# An antibody Fv against Cmr5, mutation by mutation

The starting design was an antibody Fv lying across several helices and a short loop of Cmr5, a bacterial protein of the type III-B CRISPR system. The heavy chain gathered around the loop, and the light chain rested on the helices beside it.

Target sequence: MMTRDQCYAQAAHKRVSDLKQKYEQEEQKLKTYGSMAHKLPVLIRSAGLAQALTFLYARQLGLQGQLLTHLAETIGKEDDAHLLKDARNAPLREYMRLTQQVLDALLWYKRFAQSVLGVQPGEQTEEEVIENG

Starting design: VH: QVQLVQSGAEVKKPGSSVKVSCKASGGNLNNIVISWVRQAPGQGLEYLGWININYGIKKYNEKFKGRVTITADKSTSTAYMELSSLRSEDTAVYYCARNSDDYEPDSLFAYWGQGTMVTVSS VL: DVVMTQSPLSLPVTLGQPASISCRSSQSSELAGGLTLLYWFQQRPGQSPRRLIYKVSNRDSGVPDRFSGSGSGTDFTLKISRVEAEDVGVYYCMQMYLGRGTFGQGTKLEIK

Here is the predicted structure of the unmutated complex.
Amino acid sequence: MMTRDQCYAQAAHKRVSDLKQKYEQEEQKLKTYGSMAHKLPVLIRSAGLAQALTFLYARQLGLQGQLLTHLAETIGKEDDAHLLKDARNAPLREYMRLTQQVLDALLWYKRFAQSVLGVQPGEQTEEEVIENG
Amino acid sequence: QVQLVQSGAEVKKPGSSVKVSCKASGGNLNNIVISWVRQAPGQGLEYLGWININYGIKKYNEKFKGRVTITADKSTSTAYMELSSLRSEDTAVYYCARNSDDYEPDSLFAYWGQGTMVTVSS
Amino acid sequence: DVVMTQSPLSLPVTLGQPASISCRSSQSSELAGGLTLLYWFQQRPGQSPRRLIYKVSNRDSGVPDRFSGSGSGTDFTLKISRVEAEDVGVYYCMQMYLGRGTFGQGTKLEIK
């Protein structure tokens, strides 16, 4: 029987490794996913879970939006829409618990963004350059 | 100029399936997202789902999950929608629509194909 | 499930006069940070739909500035400040919310 943290680590490693394999020749697109994995914990702590997940949901058309789906599956939600619905509707105690679950899962997504994808914190992505320019 | 060209009209029997194609050309080809919408004769519009051709990422409208299969061929910039177990109620014009060339969030439905009439009758 | 209700369903308008179309959602679609994925489409007779407005109030490129969108919560409005002959057609609102997409019934705009 694995601990919750061990389950999160295994789920995150599998999903990040599968992503790298599938998009091996699209380095800039992998950077958008990895950069989001580094930014999301900061956004959760500064703006709250519901707003941070909504920001990611608005990006669901691109590869970085897959992080929301990956987080949902990792912590045992059916999909990204269910995770977002729970974040929107949860009473305070459950909201705080959900926030901690997402942050705990994100610890592993950040680590594997760095170790598997080679994406460092603070790297600028092609999408960020286009949006800012 | 962005263009979406769909496959031709089809007549099908109940219980069979249909596969409609949508080929995208022009504009920015790095992030093509194709949405599928249908319109029964004299009726309104009904959303089916979308696919990002470049990544294979897809979402279905939950109402149609199980009967609709959306796929893509990145090499030809073509999306496909397959509807199985056809019923007379599935008679409709099926449209594809593409996201804009902009990188702004929520850019769906910016350009539309010409539509494909699918008729389901005995 | 979410229902999008348009009013009126038929809208005869004199050329040059304003028109207003209401769209009401059975549930609030506003997400944290104010995000609302609400669109307006125009379908001229015999043509494919055309997007006019996205994210409640953002006008598409090439859409005349006589078209404007507004609203929040459950109530949204499309306005045409001066109706022209080319505006004849059916107008649809549409909401994307938590894995679901729902169109309104449509509003048929006609010239009196």
């Amino acid at each position: 029987m694995m601990t919750r943290d061990q389950c999160y680590a295994q789920a995150a490693h599998k999903r990040v490794s599968d992503l790298k394999q599938k998009y091996e020749q699209e380095e800039q697109k992998l950077k958008t996913y990895g950069s989001m994995a580094h930014k999301l914990p900061v956004l959760i702590r500064s703006a709250g879970l519901a707003q941070a997940l909504t920001f990611l949901y608005a990006r669901q058309l691109g590869l970085q939006g897959q992080l929301l789906t990956h987080l949902a599956e990792t912590i045992g939600k059916e999909d990204d829409a269910h995770l977002l619905k729970d974040a929107r509707n949860a009473p305070l105690r459950e909201y705080m618990r959900l926030t901690q679950q997402v942050l705990d899962a994100l610890l592993w997504y950040k680590r594997f963004a760095q170790s598997v994808l080679g994406v460092q914190p603070g790297e600028q992505t092609e999408e960020e350059v286009i949006e800012n320019g | 100029q962005v263009q979406l060209v769909q496959s031709g009209a089809e007549v099908k029997k109940p219980g069979s399936s249909v596969k409609v194609s949508c080929k995208a050309s022009g504009g920015n080809l790095n992030n093509i997202v194709i949405s599928w919408v249908r319109q029964a004769p004299g009726q309104g519009l009904e959303y089916l789902g979308w696919i990002n051709i470049n990544y294979g990422i897809k979402k279905y409208n939950e109402k149609f999950k199980g009967r609709v299969t959306i796929t893509a061929d990145k090499s030809t910039s073509t999306a496909y929608m397959e509807l199985s177990s056809l019923r007379s109620e599935d008679t409709a014009v099926y449209y594809c629509a593409r996201n804009s060339d902009d990188y702004e969030p929520d850019s769906l439905f910016a350009y539309w194909g010409q539509g494909t009439m699918v008729t389901v009758s005995s | 499930d979410v229902v999008m209700t348009q009013s009126p369903l038929s809208l005869p308008v004199t050329l040059g006069q304003p028109a207003s179309i209401s769209c009401r959602s059975s549930q609030s679609s506003e997400l944290a940070g104010g995000l609302t994925l609400l669109y307006w489409f125009q379908q001229r007779p015999g043509q494919s739909p055309r997007r006019l407005i996205y994210k409640v109030s953002n006008r598409d490129s090439g859409v005349p500035d006589r078209f404007s969108g507004s609203g929040s919560g459950t109530d949204f409005t499309l306005k045409i400040s001066r109706v022209e002959a080319e505006d004849v057609g059916v107008y649809y609102c549409m909401q994307m919310y938590l894995g679901r997409g729902t169109f309104g019934q449509g509003t048929k705009l006609e010239i009196k």

Numbering runs sequentially along each chain, not by an antibody scheme. Target L61, in the loop, sat against heavy V33, W50 and L108. Heavy K59 formed a salt bridge with target D80, as did heavy K74 with target E26. Light L31, A32, L35 and L98 covered a helical surface that included target A50, T54, Y57, A58 and L84.

Nothing here was measured: the structures and the effects on binding are all computational predictions.

## CDR-H3 near target L61

Round 1 made heavy D102S, which, as I read the prediction, was a gain for binding. The aspartate had no stable partner, and the serine only grazed target L61, but neighbouring heavy Y103 now lay against target E127. Removing a negative charge may have helped this acidic loop approach an acidic stretch of the target. The mutation was carried forward.

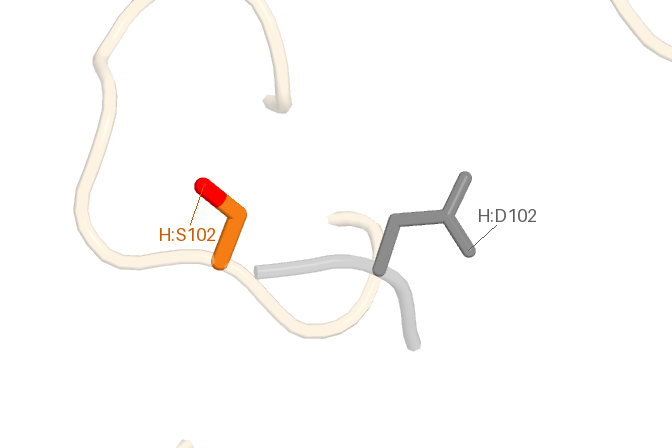
Heavy D102S, with the old binder laid onto the new pose, the old side chain gray and the new one orange; target residues, blue in close-ups, are too distant to be drawn here. Only one of the repeated predictions is pictured each time, with dashes for its possible hydrogen bonds; the text goes by what most predictions agree on, which may be fewer bonds.

## CDR-L1 along the helices

Round 2 tried light S28P, and predicted affinity stood below that of the best design so far. Serine and proline both just brushed target R88, so the contacts don't explain the loss. Proline restricts the backbone and lacks an amide hydrogen, which may have suited this loop poorly. The serine stayed.

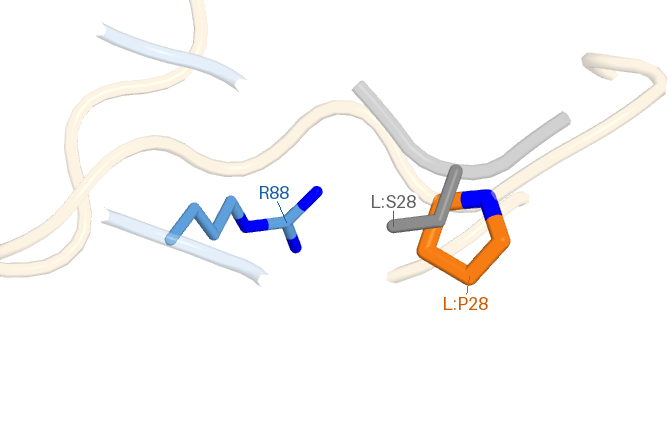
Light S28P beside target R88.

In round 3, the light L35S mutation compromised modelled affinity. The leucine had been in glancing contact with target T54 and A58, whereas the serine held no lasting contact. A small polar group was probably a poor replacement for a hydrocarbon lying against those residues' methyl groups, and it was dropped.

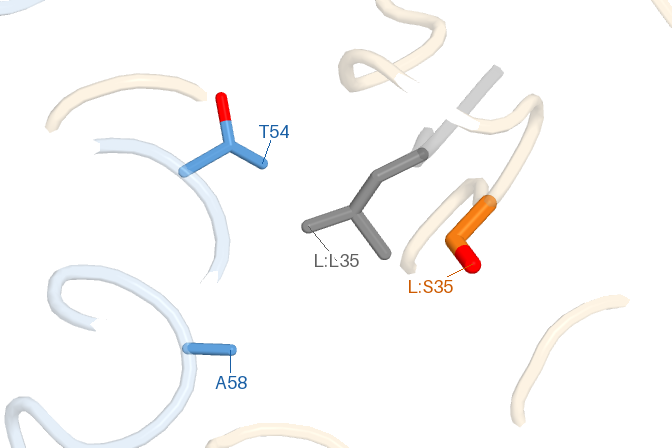
Light L35S with target T54 and A58.

Light L35V, in round 4, was also computed to be unfavorable for binding. Valine kept the position hydrophobic, yet it too lost touch with target T54 and A58. I infer that reach mattered here, since valine is a carbon shorter. The leucine was retained.

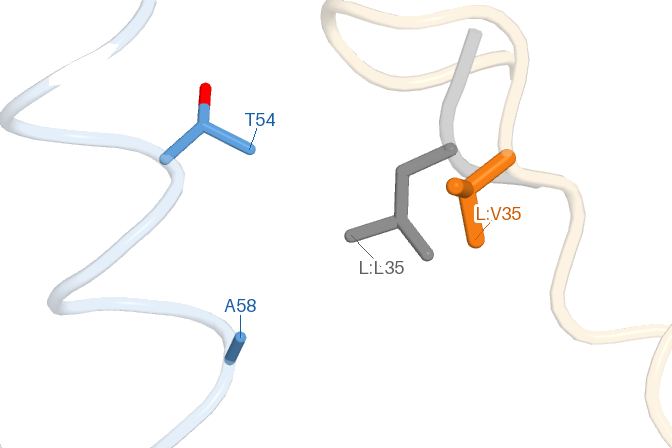
Light L35V with target T54 and A58.

Round 5 brought light S29I, predicted to make a better binder than the best design so far. Neither residue made steady contact with the target. Elsewhere, light S28 gained a hydrogen bond to target R88, while heavy E62 came near the like-charged target E78. The benefit was presumably indirect, perhaps from isoleucine settling the loop's shape, though the contacts cannot establish that. It was kept.

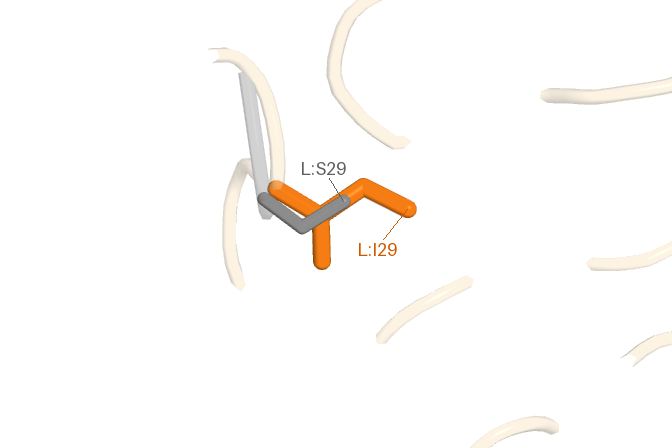
Light S29I, with no target residue near enough to be drawn.

## CDR-H3 at the entrance to the target loop

Round 6 made heavy P105I, and to my eye the prediction was a gain for binding. Isoleucine preserved the proline's packing against target A58 and Q60 and added a backbone-to-backbone hydrogen bond with A58. Proline has no amide hydrogen to donate, so freeing that group is a plausible explanation.

The surroundings shifted too. Heavy E104 formed a salt bridge with target R59, heavy K59 hydrogen-bonded to target Q60, and light L98 settled against target Y57. Heavy E62 was no longer close to target E78, heavy Y103 stopped packing against target L61, and light S28 lost its bond to target R88. With so much moving, no single contact can take the credit. The mutation joined heavy D102S and light S29I in the best design so far.

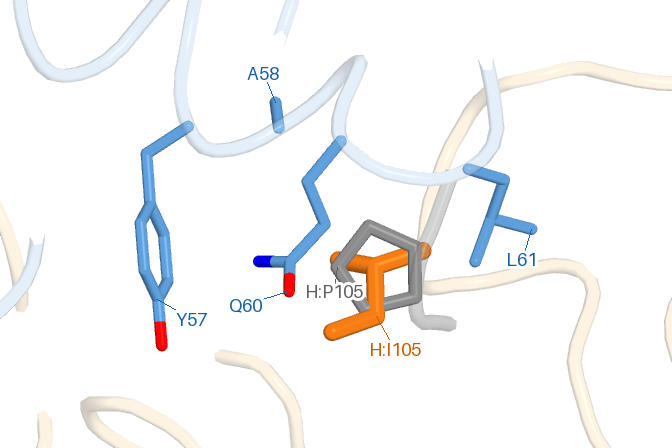
Heavy P105I among target Y57, A58, Q60 and L61.

## The flanks: CDR-H2, CDR-L1 and CDR-H1

After heavy Y55F in round 7, predicted affinity stood level with that of the best design so far. Phenylalanine kept the backbone hydrogen bond to target Y23 and the packing against K29 and L63, and also lay against Y23 and G62. Heavy Y103 gained contacts with target K29 and L61, and heavy K74 was no longer near the like charge of K29. The ring apparently sufficed without its hydroxyl, but with no net benefit the tyrosine stayed.

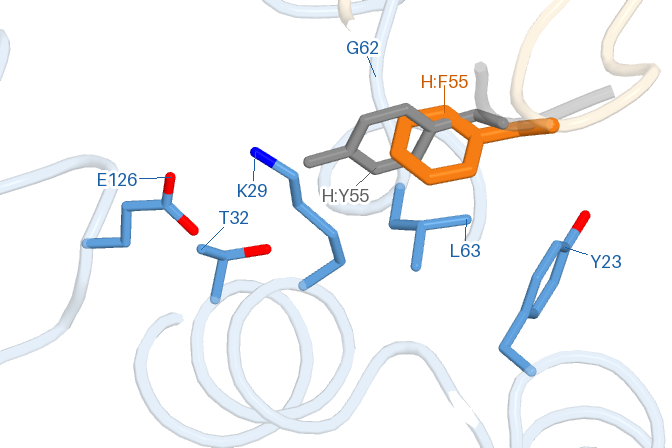
Heavy Y55F with nearby target residues, including Y23, K29, G62 and L63.

In round 8, the light A32S mutation spared computed affinity. Alanine had touched target A50 and Q51, while serine touched only A50, which suggests that the Q51 contact was worth little. The serine was not adopted.

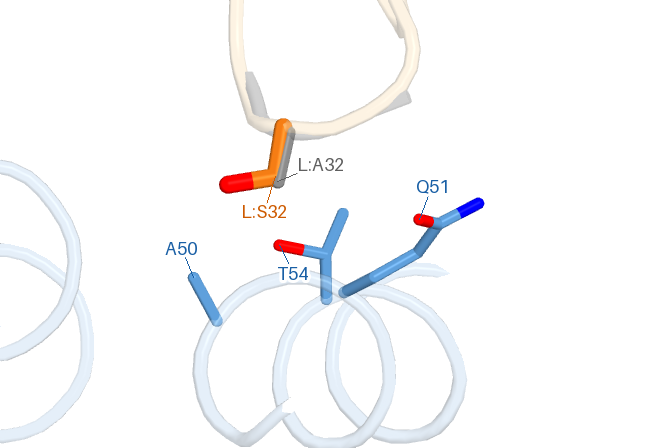
Light A32S with target A50, Q51 and T54.

Heavy N54D, in round 9, was predicted to be neutral for binding. The asparagine's backbone hydrogen bond to target K29 gave way to a salt bridge with that lysine. However, the new carboxylate also sat near target E26, and heavy E62 again approached target E78. Attraction and repulsion may have cancelled, and the asparagine remained.

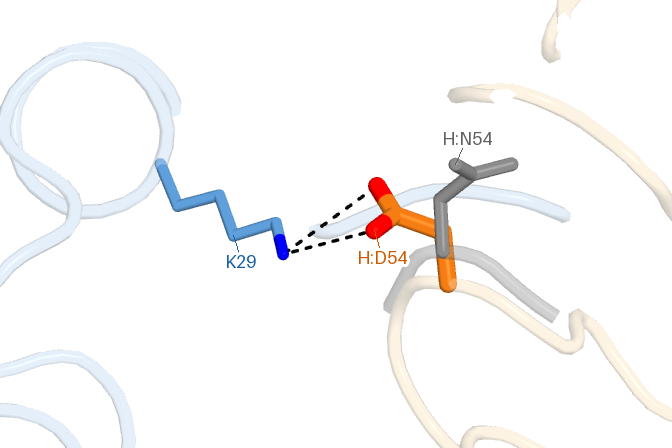
Heavy N54D beside target K29.

Against the best design so far, heavy N28L in round 10 was expected to leave binding unchanged. The asparagine had only skimmed target I130, and the leucine found no regular partner, although heavy N30 gained a hydrogen bond to target E126. The position seemed too peripheral to reward a hydrophobic side chain, and the mutation was set aside.

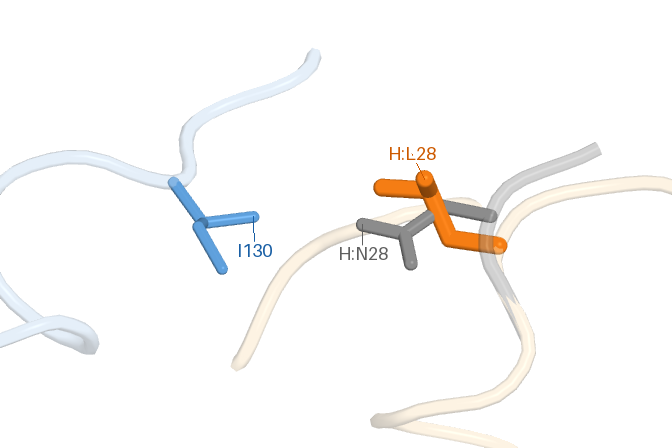
Heavy N28L with target I130.

Round 11 tried light S28Q, which I read as a non-event for predicted binding. The longer glutamine made the same marginal contact with target R88 as serine, while heavy E62 drew close to target E78. It was not kept, but its tolerance supports the idea that proline's trouble here lay in the backbone.

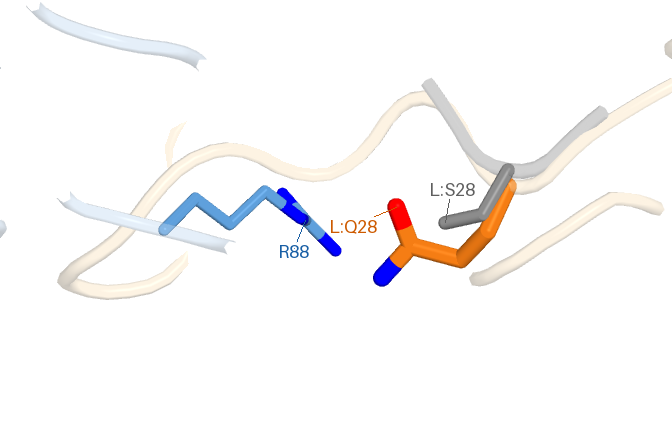
Light S28Q beside target R88.

## Charges around the interface

Modelled affinity after heavy Y103D, in round 12, stood about level with that of the best design so far. The backbone hydrogen bond with target L61 and the packing against G62 survived. The ring's contacts with target E127 and I130 went, leaving a carboxylate near the acidic E127. Among other shifts, heavy Y55 gained contacts with target Y23 and K29, perhaps in compensation. I suspect heavy position 103 contributed mainly through its backbone. The tyrosine stayed.

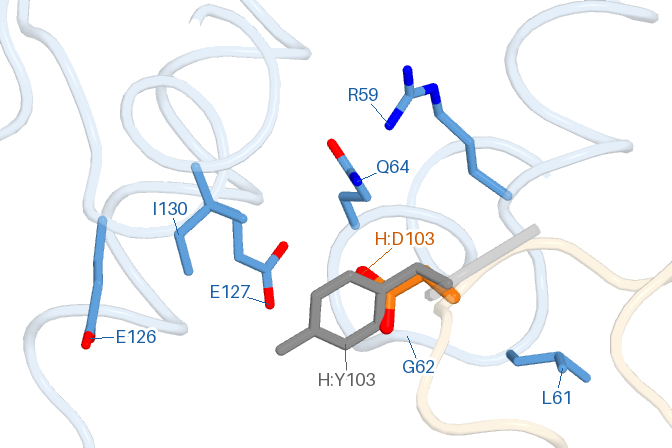
Heavy Y103D with nearby target residues, including L61, G62, E127 and I130.

In round 13, the light S28E mutation left predicted affinity intact. Glutamate turned a faint contact with target R88 into a salt bridge, while heavy E62 came near the like-charged target D79. An ion pair at the edge of an interface often barely repays the cost of shedding water, which may have applied here. It was not carried forward.

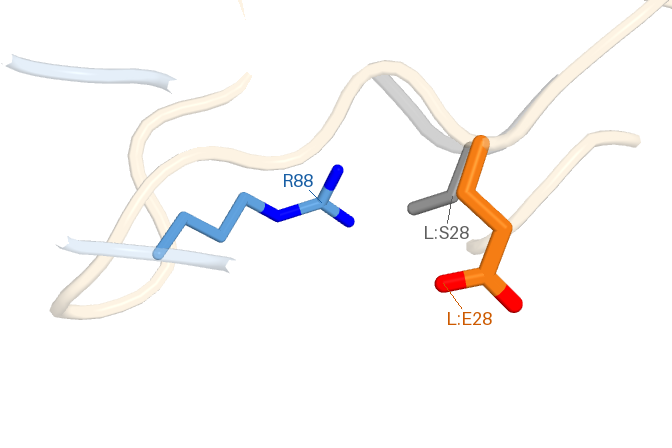
Light S28E beside target R88.

Heavy K59E, in round 14, was computed to be strongly unfavorable for binding. The lysine had hydrogen-bonded to target Q60 and paired with target D80. The variant could not be placed reliably on the target, so its contacts are unknown. Most likely, reversing the charge both broke the salt bridge and set one acid against another. The lysine was retained.

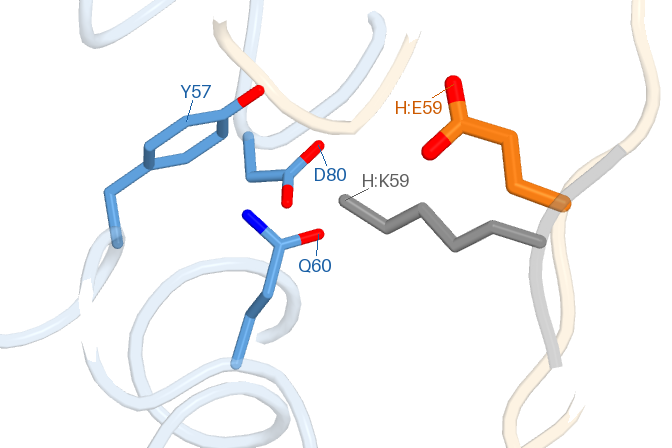
Heavy K59E laid onto the earlier design's pose, with target Y57, Q60 and D80.

## Packing surfaces of CDR-L1 and CDR-H3

Round 15 made light L31F, predicted to bind much like the best design so far. Phenylalanine covered the same target residues as leucine, T54, Y57 and L84, but light L98 lost its backbone hydrogen bond and packing with Y57. The patch seemed to accept a larger hydrophobic group at a neighbour's expense. The leucine stayed.

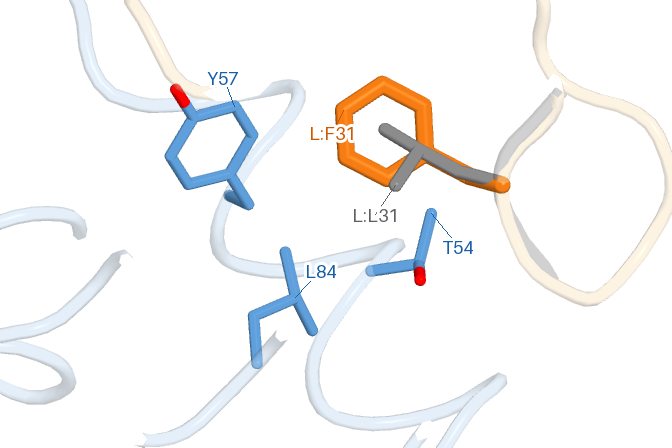
Light L31F with target T54, Y57 and L84.

The way I see it, heavy Y103H in round 16 was a non-event for modelled binding. Histidine kept the backbone hydrogen bond with target L61 and lay against L61 and G62, giving up E127 and I130. As with aspartate, those outer contacts looked dispensable while the backbone pairing held. The mutation was not taken up.

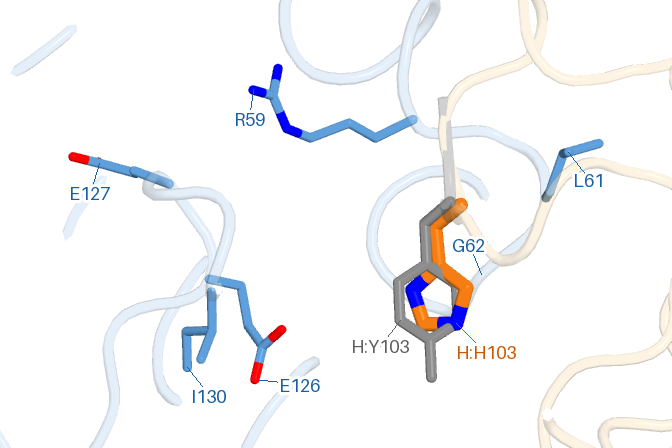
Heavy Y103H with nearby target residues, including L61, G62, E127 and I130.

After light A32V in round 17, predicted affinity was on a par with that of the best design so far. Valine kept the contacts with target A50 and Q51 and also reached R88. Together with the serine result, this suggests a site indifferent to modest changes in size or polarity. The alanine remained.

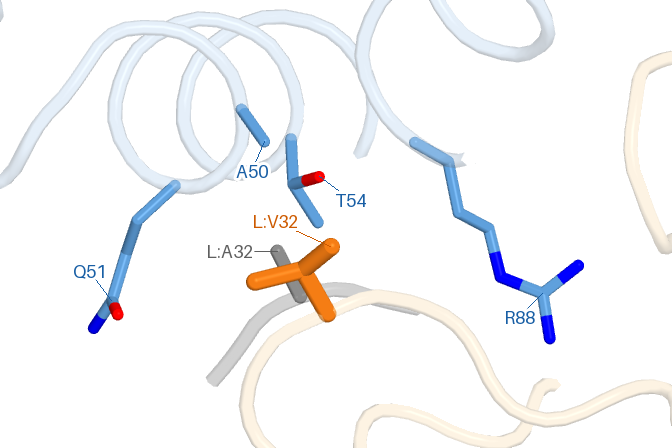
Light A32V with target A50, Q51, T54 and R88.

## The whole interface

The best design overall came from round 6 and carried heavy D102S/P105I with light S29I. It was predicted to bind far better than the start, with a confidently modelled interface.

Final design: VH: QVQLVQSGAEVKKPGSSVKVSCKASGGNLNNIVISWVRQAPGQGLEYLGWININYGIKKYNEKFKGRVTITADKSTSTAYMELSSLRSEDTAVYYCARNSDSYEIDSLFAYWGQGTMVTVSS VL: DVVMTQSPLSLPVTLGQPASISCRSSQSIELAGGLTLLYWFQQRPGQSPRRLIYKVSNRDSGVPDRFSGSGSGTDFTLKISRVEAEDVGVYYCMQMYLGRGTFGQGTKLEIK

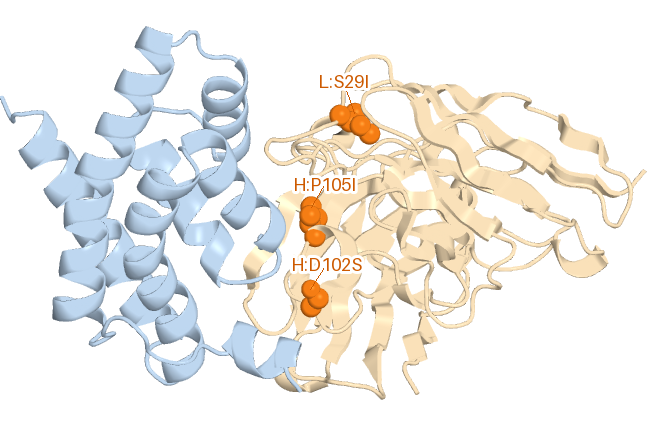
The final complex, with the target pale blue, the binder pale orange and the side chains that differ from the start as orange spheres.

The predictions favor a binder that surrounds target L61 with hydrophobic side chains, here heavy V33, W50 and L108, although these were never varied. They favor CDR-H3 pairing its backbone with target A58 and L61, with isoleucine over proline at heavy 105 and neutral serine over aspartate at heavy 102. Heavy 59 should keep a positive lysine facing target D80, and either tyrosine or phenylalanine serves at heavy 55.

On the helices, the predictions favor leucine's reach at light 35, a sizeable hydrophobic group at light 31, and isoleucine at light 29, away from direct contact. Heavy 28, 54 and 103 and light 32 tolerated the alternatives tried, and extra salt bridges at the rim brought no predicted gain. The things to avoid are proline at light 28, a shorter side chain at light 35 and, above all, a negative charge at heavy 59.